# Fitting a nanobody to a STAS domain

The surface covered by the nanobody in this study lay on a STAS domain-containing protein from Nocardioides. It combined a stretch of loop with parts of two helices, and carried a mixture of hydrophobic, polar and charged side chains.

Target sequence: MELVDNDGAIELTGRLDGRSSAEVREALYDHIERHPDEDVRVDVTHVESIDVTALNLLAAAALKVRRAGGQVVLVGCSPALRRVVAYRGWRRLFRLERAASE

Starting nanobody sequence: QVQLVESGGGLVQAGGSLRLSCAASGITFRGYLVGWYRQAPGKERELVAGIDSSSGSTYYADSVKGRFTISRDNAKNTVYLQMNSLKPEDTAVYYCAALDLRNILEEYWGQGTQVTVSS

All structures and effects on binding described here were computed, so they are plausible estimates and not measurements. At each step, a script made one or more swaps in the working design, meaning the best design up to that point. Residues are numbered sequentially along each chain, without an antibody numbering scheme.

## The binding loops

Step 1 swapped R to L at position 102, in the binder's CDR3. The starting design could not be placed reliably on the target, so none of its residues had known partners. Taken alone, the swap was predicted to weaken binding. The variant had no dependable placement either, leaving no structural explanation for the cost of removing this positive charge.

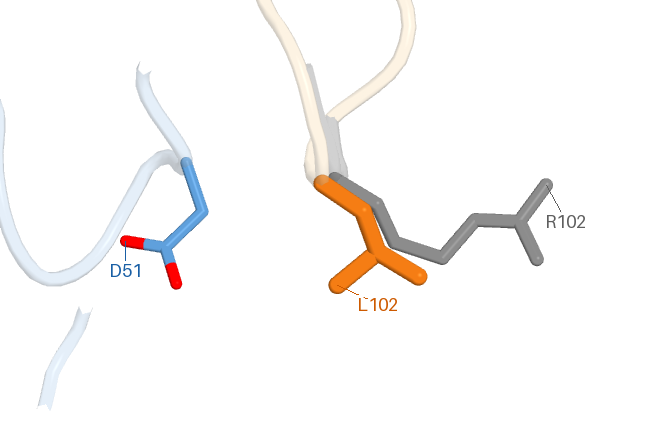
R to L at binder position 102 is shown near target D51, with the old side chain gray, the new one orange and the target blue. Only one of the repeated predictions is pictured each time, with dashes for its possible hydrogen bonds; the text goes by what most predictions agree on, which may be fewer bonds.

Step 2 combined I to V at position 51 in CDR2 with L to P at position 101 and L to T at position 105 in CDR3. The variant showed reduced binding in the prediction, and its position remained uncertain. Proline restricts the backbone and threonine offers less hydrophobic surface than leucine, but no single swap could be blamed.

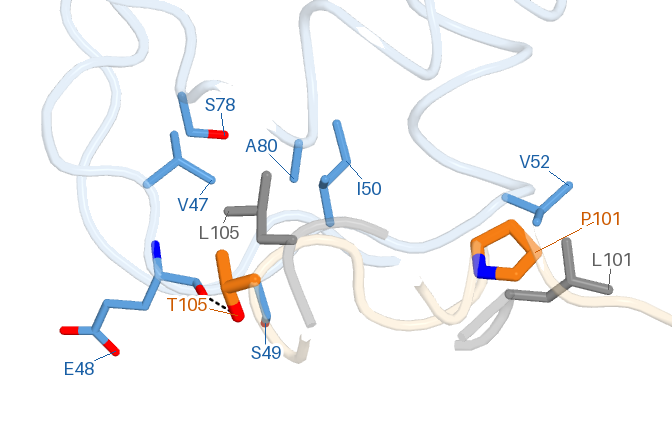
L to T at position 105 and L to P at position 101 are shown with target V47, E48, S49, I50, V52, S78 and A80.

Step 3 swapped L to D at position 33 in CDR1, G to N at position 50 in CDR2, and L to F at position 101 in CDR3. This variant was expected to bind less tightly than the working design. Without a trustworthy pose, the effects of the added charge and the added bulk could not be told apart.

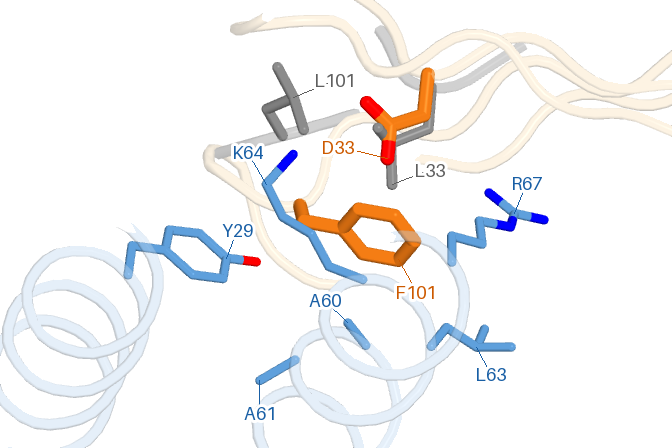
L to F at position 101 and L to D at position 33 are shown with target Y29, A60, A61, L63, K64 and R67, with the old binder laid onto the new pose.

Step 4 swapped I to V at position 104, shortening a CDR3 side chain by one carbon. On its own, the swap left predicted binding about level with the working design, and it was not kept. Contacts could now be read, however. Binder V104 formed a backbone-to-backbone hydrogen bond with target I50 and rested against target I50, V52, L55 and V84, a hydrophobic patch chemically suited to valine.

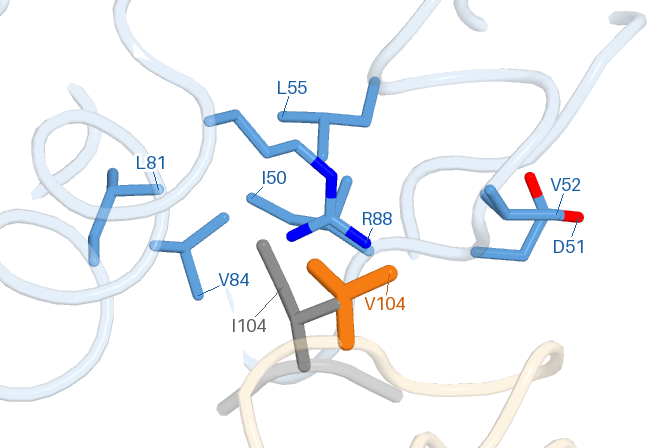
I to V at position 104 is shown among target I50, D51, V52, L55, L81, V84 and R88.

Step 5 made three CDR3 swaps: L to M at position 99, L to V at position 105, and E to F at position 107. The variant showed reduced computed binding. It reshaped two hydrophobic side chains and traded an acid for an aromatic ring, but gave no reliable contacts to show which mattered.

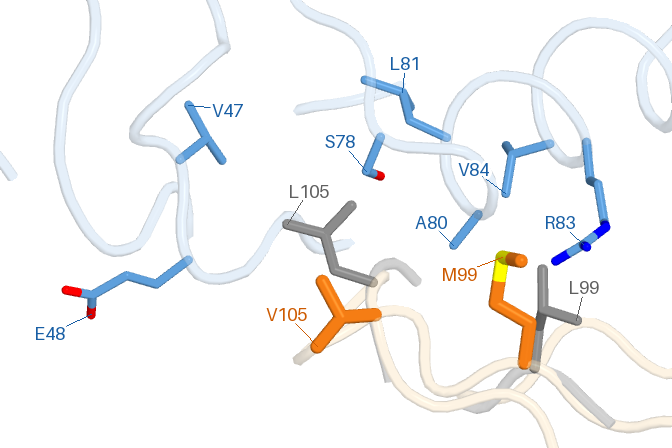
L to V at position 105 and L to M at position 99 are shown with target V47, E48, S78, A80, L81, R83 and V84.

Step 6 swapped S to N at position 57 in CDR2. This variant was predicted to bind about as tightly as the working design and was not adopted. Binder N57 made no consistent contact with the target, which may explain why exchanging one small polar residue for another mattered little.

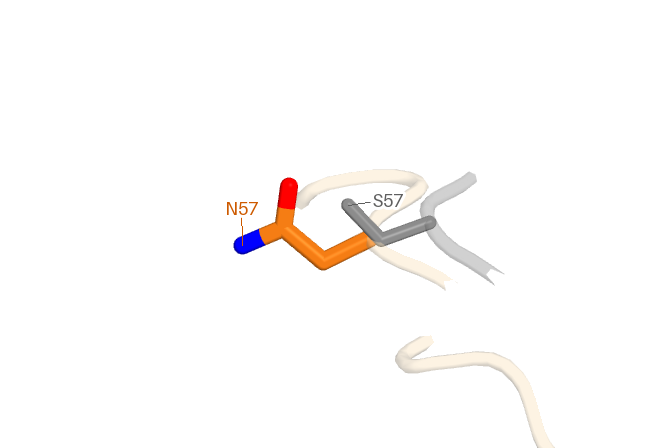
S to N at position 57 is shown with no target residue near enough to draw.

## Along CDR3 and across to CDR2

Step 7 swapped E to L at position 107, replacing a CDR3 acid with a hydrophobic side chain. Taken alone, the swap was expected to loosen binding. The complex was too uncertain to supply a reason.

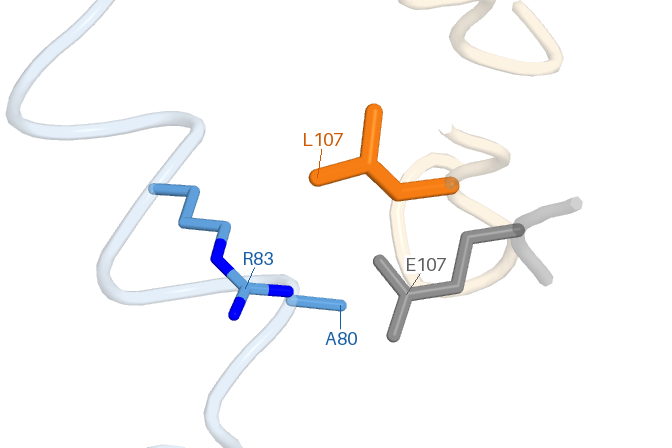
E to L at position 107 is shown beside target A80 and R83.

Step 8 swapped E to R at position 107, reversing the charge. The variant showed reduced binding in the model and again lacked a settled pose. Since both leucine and arginine fared worse than glutamate, the negative charge itself was probably useful here.

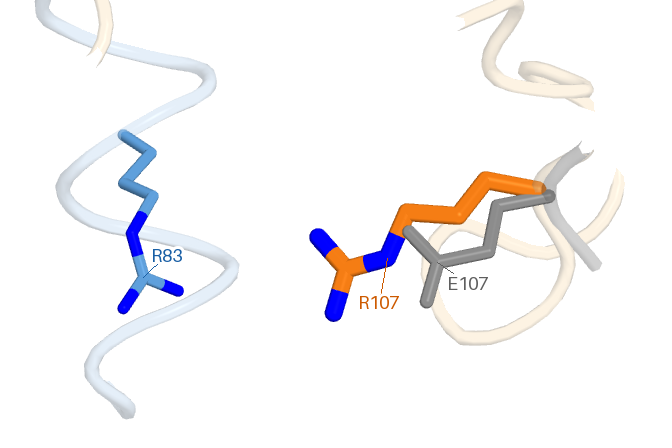
E to R at position 107 is shown beside target R83, with the old binder laid onto the new pose.

Step 9 swapped N to Y at position 103 in CDR3. This variant was computed to bind less tightly than the working design, which was still the starting sequence. A large ring may have fitted poorly in place of a small amide, although there were no dependable contacts to confirm this.

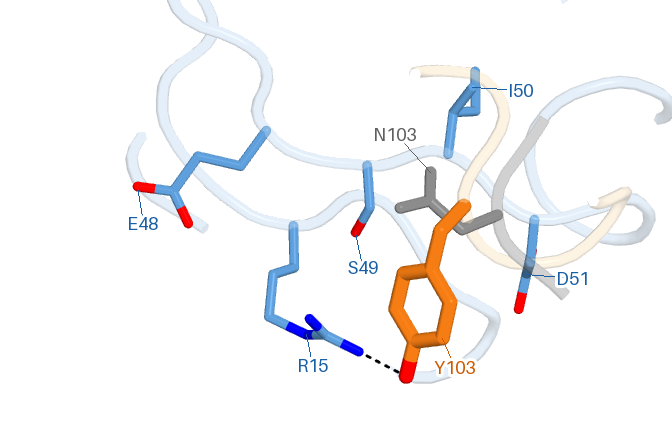
N to Y at position 103 is shown with target R15, E48, S49, I50 and D51.

Step 10 combined S to D at position 55 and Y to V at position 59, both in CDR2, with I to V at position 104 in CDR3. Taken together, the swaps were predicted to make binding far tighter, and all three entered the working design. Binder V104 made its backbone hydrogen bond to the backbone of target I50 and nestled against target I50, L55 and V84. Binder V59 only grazed target Y87, and binder D55 had no steady partner.

Valine at 104 had brought no clear gain by itself in step 4. The improvement therefore seemed to need at least one CDR2 swap, perhaps acting together with V104, although their sparse contacts did not explain its size.

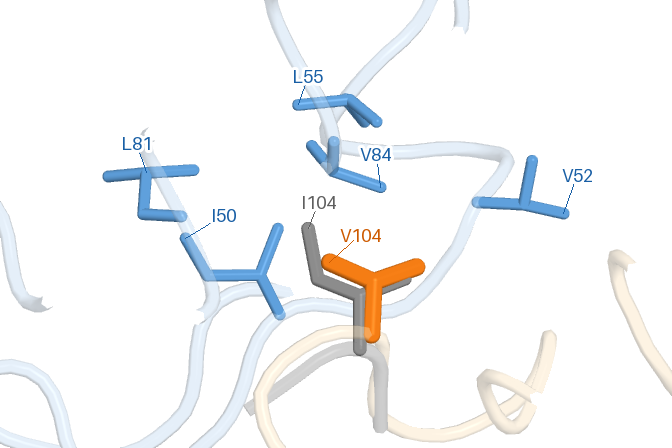
I to V at position 104 is shown with target I50, V52, L55, L81 and V84.

## Around target D51 and Y87

Step 11 swapped R to L at position 102 in the new working design, where the arginine lightly touched target I50 and D51. The variant showed greatly reduced predicted binding. Leucine brushed the same two residues, so the contacts alone did not account for the loss. Arginine may have offered an electrostatic attraction to the acidic D51, which needs no close packing, or it may have tolerated exposure to water better.

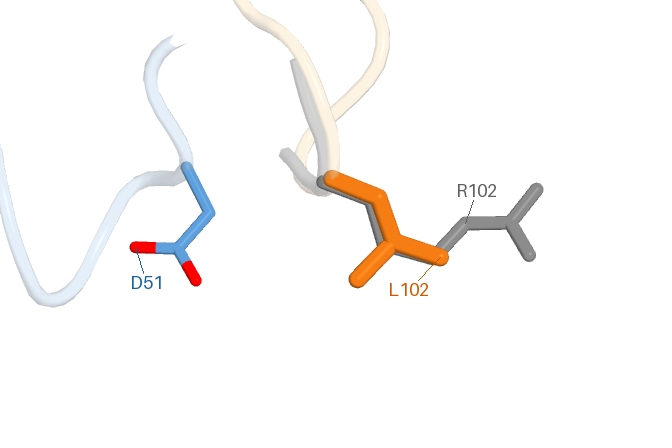
R to L at position 102 is shown near target D51.

Step 12 swapped I to W at position 51 in CDR2, where the binder's backbone formed a hydrogen bond to target Y87. By itself, the swap was expected to tighten binding, and W51 joined the working design. The same hydrogen bond persisted, and the tryptophan gained no new target contact. Its large ring may have helped to support the CDR2 loop, but the contacts left the cause open.

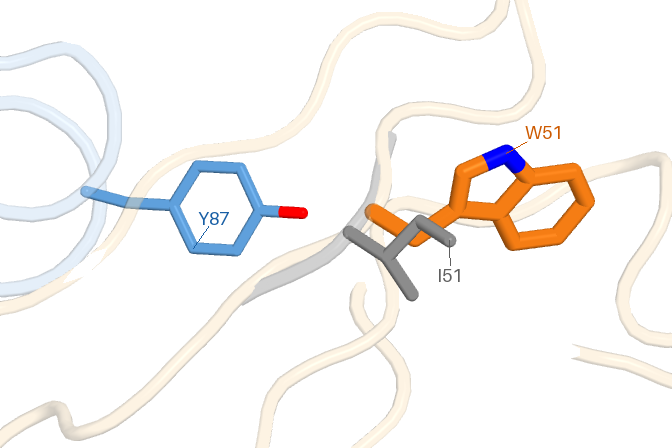
I to W at position 51 is shown with target Y87.

Step 13 swapped R to L at position 102 with binder W51 now in place. The arginine still made only glancing contact with target I50 and D51. This variant was modelled as binding far less tightly than the working design, although leucine kept both light contacts. The swap had now lost ground in three backgrounds, suggesting that a residue could matter greatly while hardly touching the target.

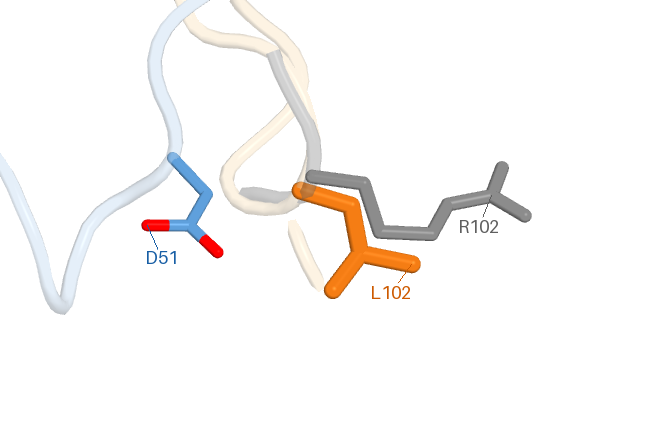
R to L at position 102 is shown beside target D51.

## Facing target Y87 and R88

Step 14 swapped D to N at position 52 in CDR2, where the aspartate formed a salt bridge with target R88. Taken alone, the swap was predicted to weaken binding sharply. Binder N52 lost the bridge and merely skimmed target Y87 and R88. Asparagine is close to aspartate in size and shape but is neutral, so the missing charge was the likely cause.

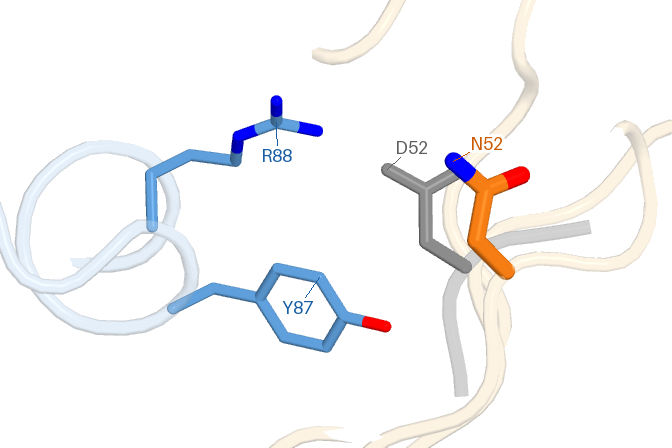
D to N at position 52 is shown with target Y87 and R88.

Step 15 swapped W to I at position 51, S to G at position 53, and R to L at position 102. Beforehand, the backbone of binder W51 bonded to target Y87, binder S53 in CDR2 had no stable contact, and binder R102 brushed target I50 and D51. The variant showed much reduced binding in the prediction.

Contacts at the three swapped positions were unchanged, but the salt bridge between binder D52 and target R88 disappeared. Changing both neighbours of D52, one to a flexible glycine, may have unsettled the loop. Yet isoleucine at 51 and leucine at 102 had each already compared poorly, so the glycine's share remained unknown.

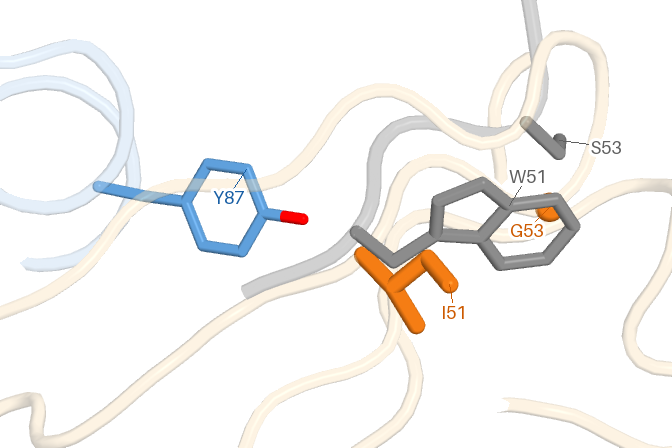
W to I at position 51 and S to G at position 53 are shown with target Y87.

Step 16 swapped V to Y at position 59, restoring the starting residue where valine lightly touched target Y87. This variant was expected to bind less tightly than the working design. Tyrosine made similarly slight contact with Y87, so the reason was unclear, although the smaller valine may have been easier to accommodate. By isolating one swap from step 10, this comparison suggested that V59 had contributed to that gain.

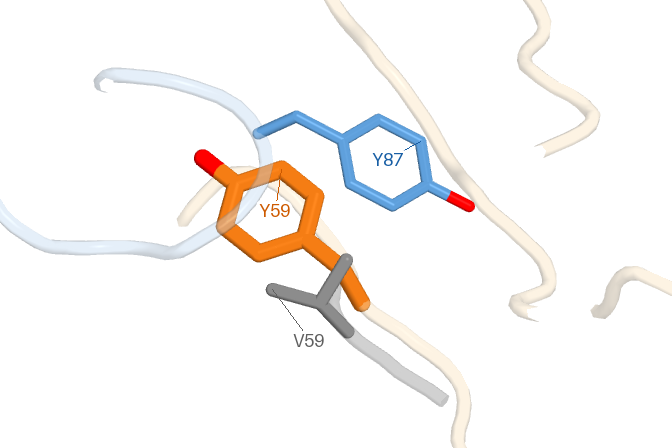
V to Y at position 59 is shown beside target Y87.

Step 17 swapped L to M at position 33 in CDR1, where leucine lay against target Y87. On its own, the swap was predicted to give far tighter binding, and it was kept. Binder M33 packed against both target Y87 and R88. Methionine is unbranched and more flexible than leucine, which probably let it reach the arginine while staying against the tyrosine.

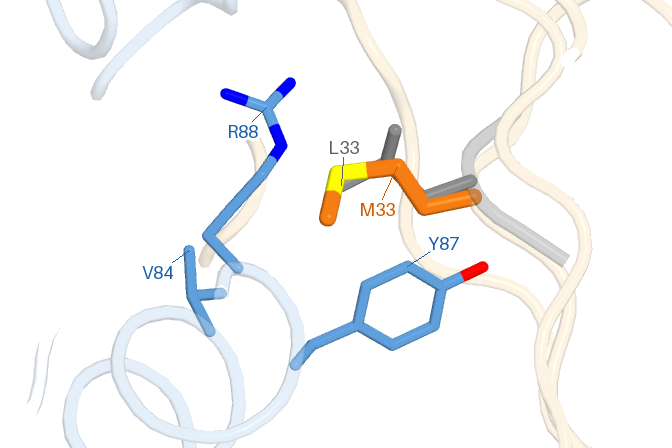
L to M at position 33 is shown with target V84, Y87 and R88.

## The interface as a whole

The design from step 17 was the best overall, with predicted binding far better than that of the start. It carried L to M at position 33, I to W at position 51, S to D at position 55, Y to V at position 59, and I to V at position 104.

Final nanobody sequence: QVQLVESGGGLVQAGGSLRLSCAASGITFRGYMVGWYRQAPGKERELVAGWDSSDGSTVYADSVKGRFTISRDNAKNTVYLQMNSLKPEDTAVYYCAALDLRNVLEEYWGQGTQVTVSS

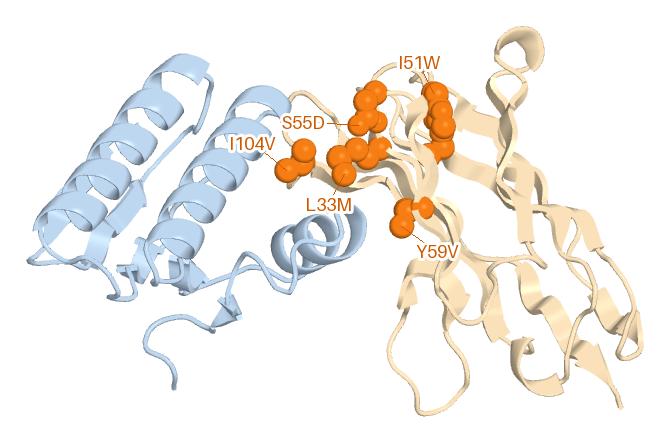
The whole final complex is shown with the target pale blue, the binder pale orange and the side chains that differ from the start as orange spheres.

The final interface was modelled with confidence and had two main parts. In the first, CDR3 ran along the target's loop and the adjoining hydrophobic patch. Binder L101 and V104 made backbone-to-backbone hydrogen bonds with target V52 and I50, respectively, while binder N103 lay against target S49 and bonded to the backbone of I50. Aliphatic side chains covered the patch: L101 met target V52, V104 met target I50, L55 and V84, and L105 met target I50, A80 and L81. Binder E107 touched target A80 and formed a salt bridge with target R83, consistent with the earlier preference for glutamate. The binder's framework residue W109 also rested on R83.

The second part surrounded target Y87. Binder M33, V59 and framework L47 packed against it, and the backbones of binder V34, W51 and D52 formed hydrogen bonds to it. The neighbouring target R88 met both M33 and the negative charge of D52.

For this target, the predictions therefore favored a binder with aliphatic side chains at 101, 104 and 105, and acids at 52 and 107 to pair with the two target arginines. Around target Y87, they preferred flexible methionine at 33, compact valine at 59 and, for less evident reasons, tryptophan at 51. They also favored keeping arginine at 102 despite its slight contact, while the value of aspartate at 55 was never isolated. The changes they argued against were removing the acid at 52 or 107, placing leucine at 102, and putting a bulky tyrosine at 59 or 103.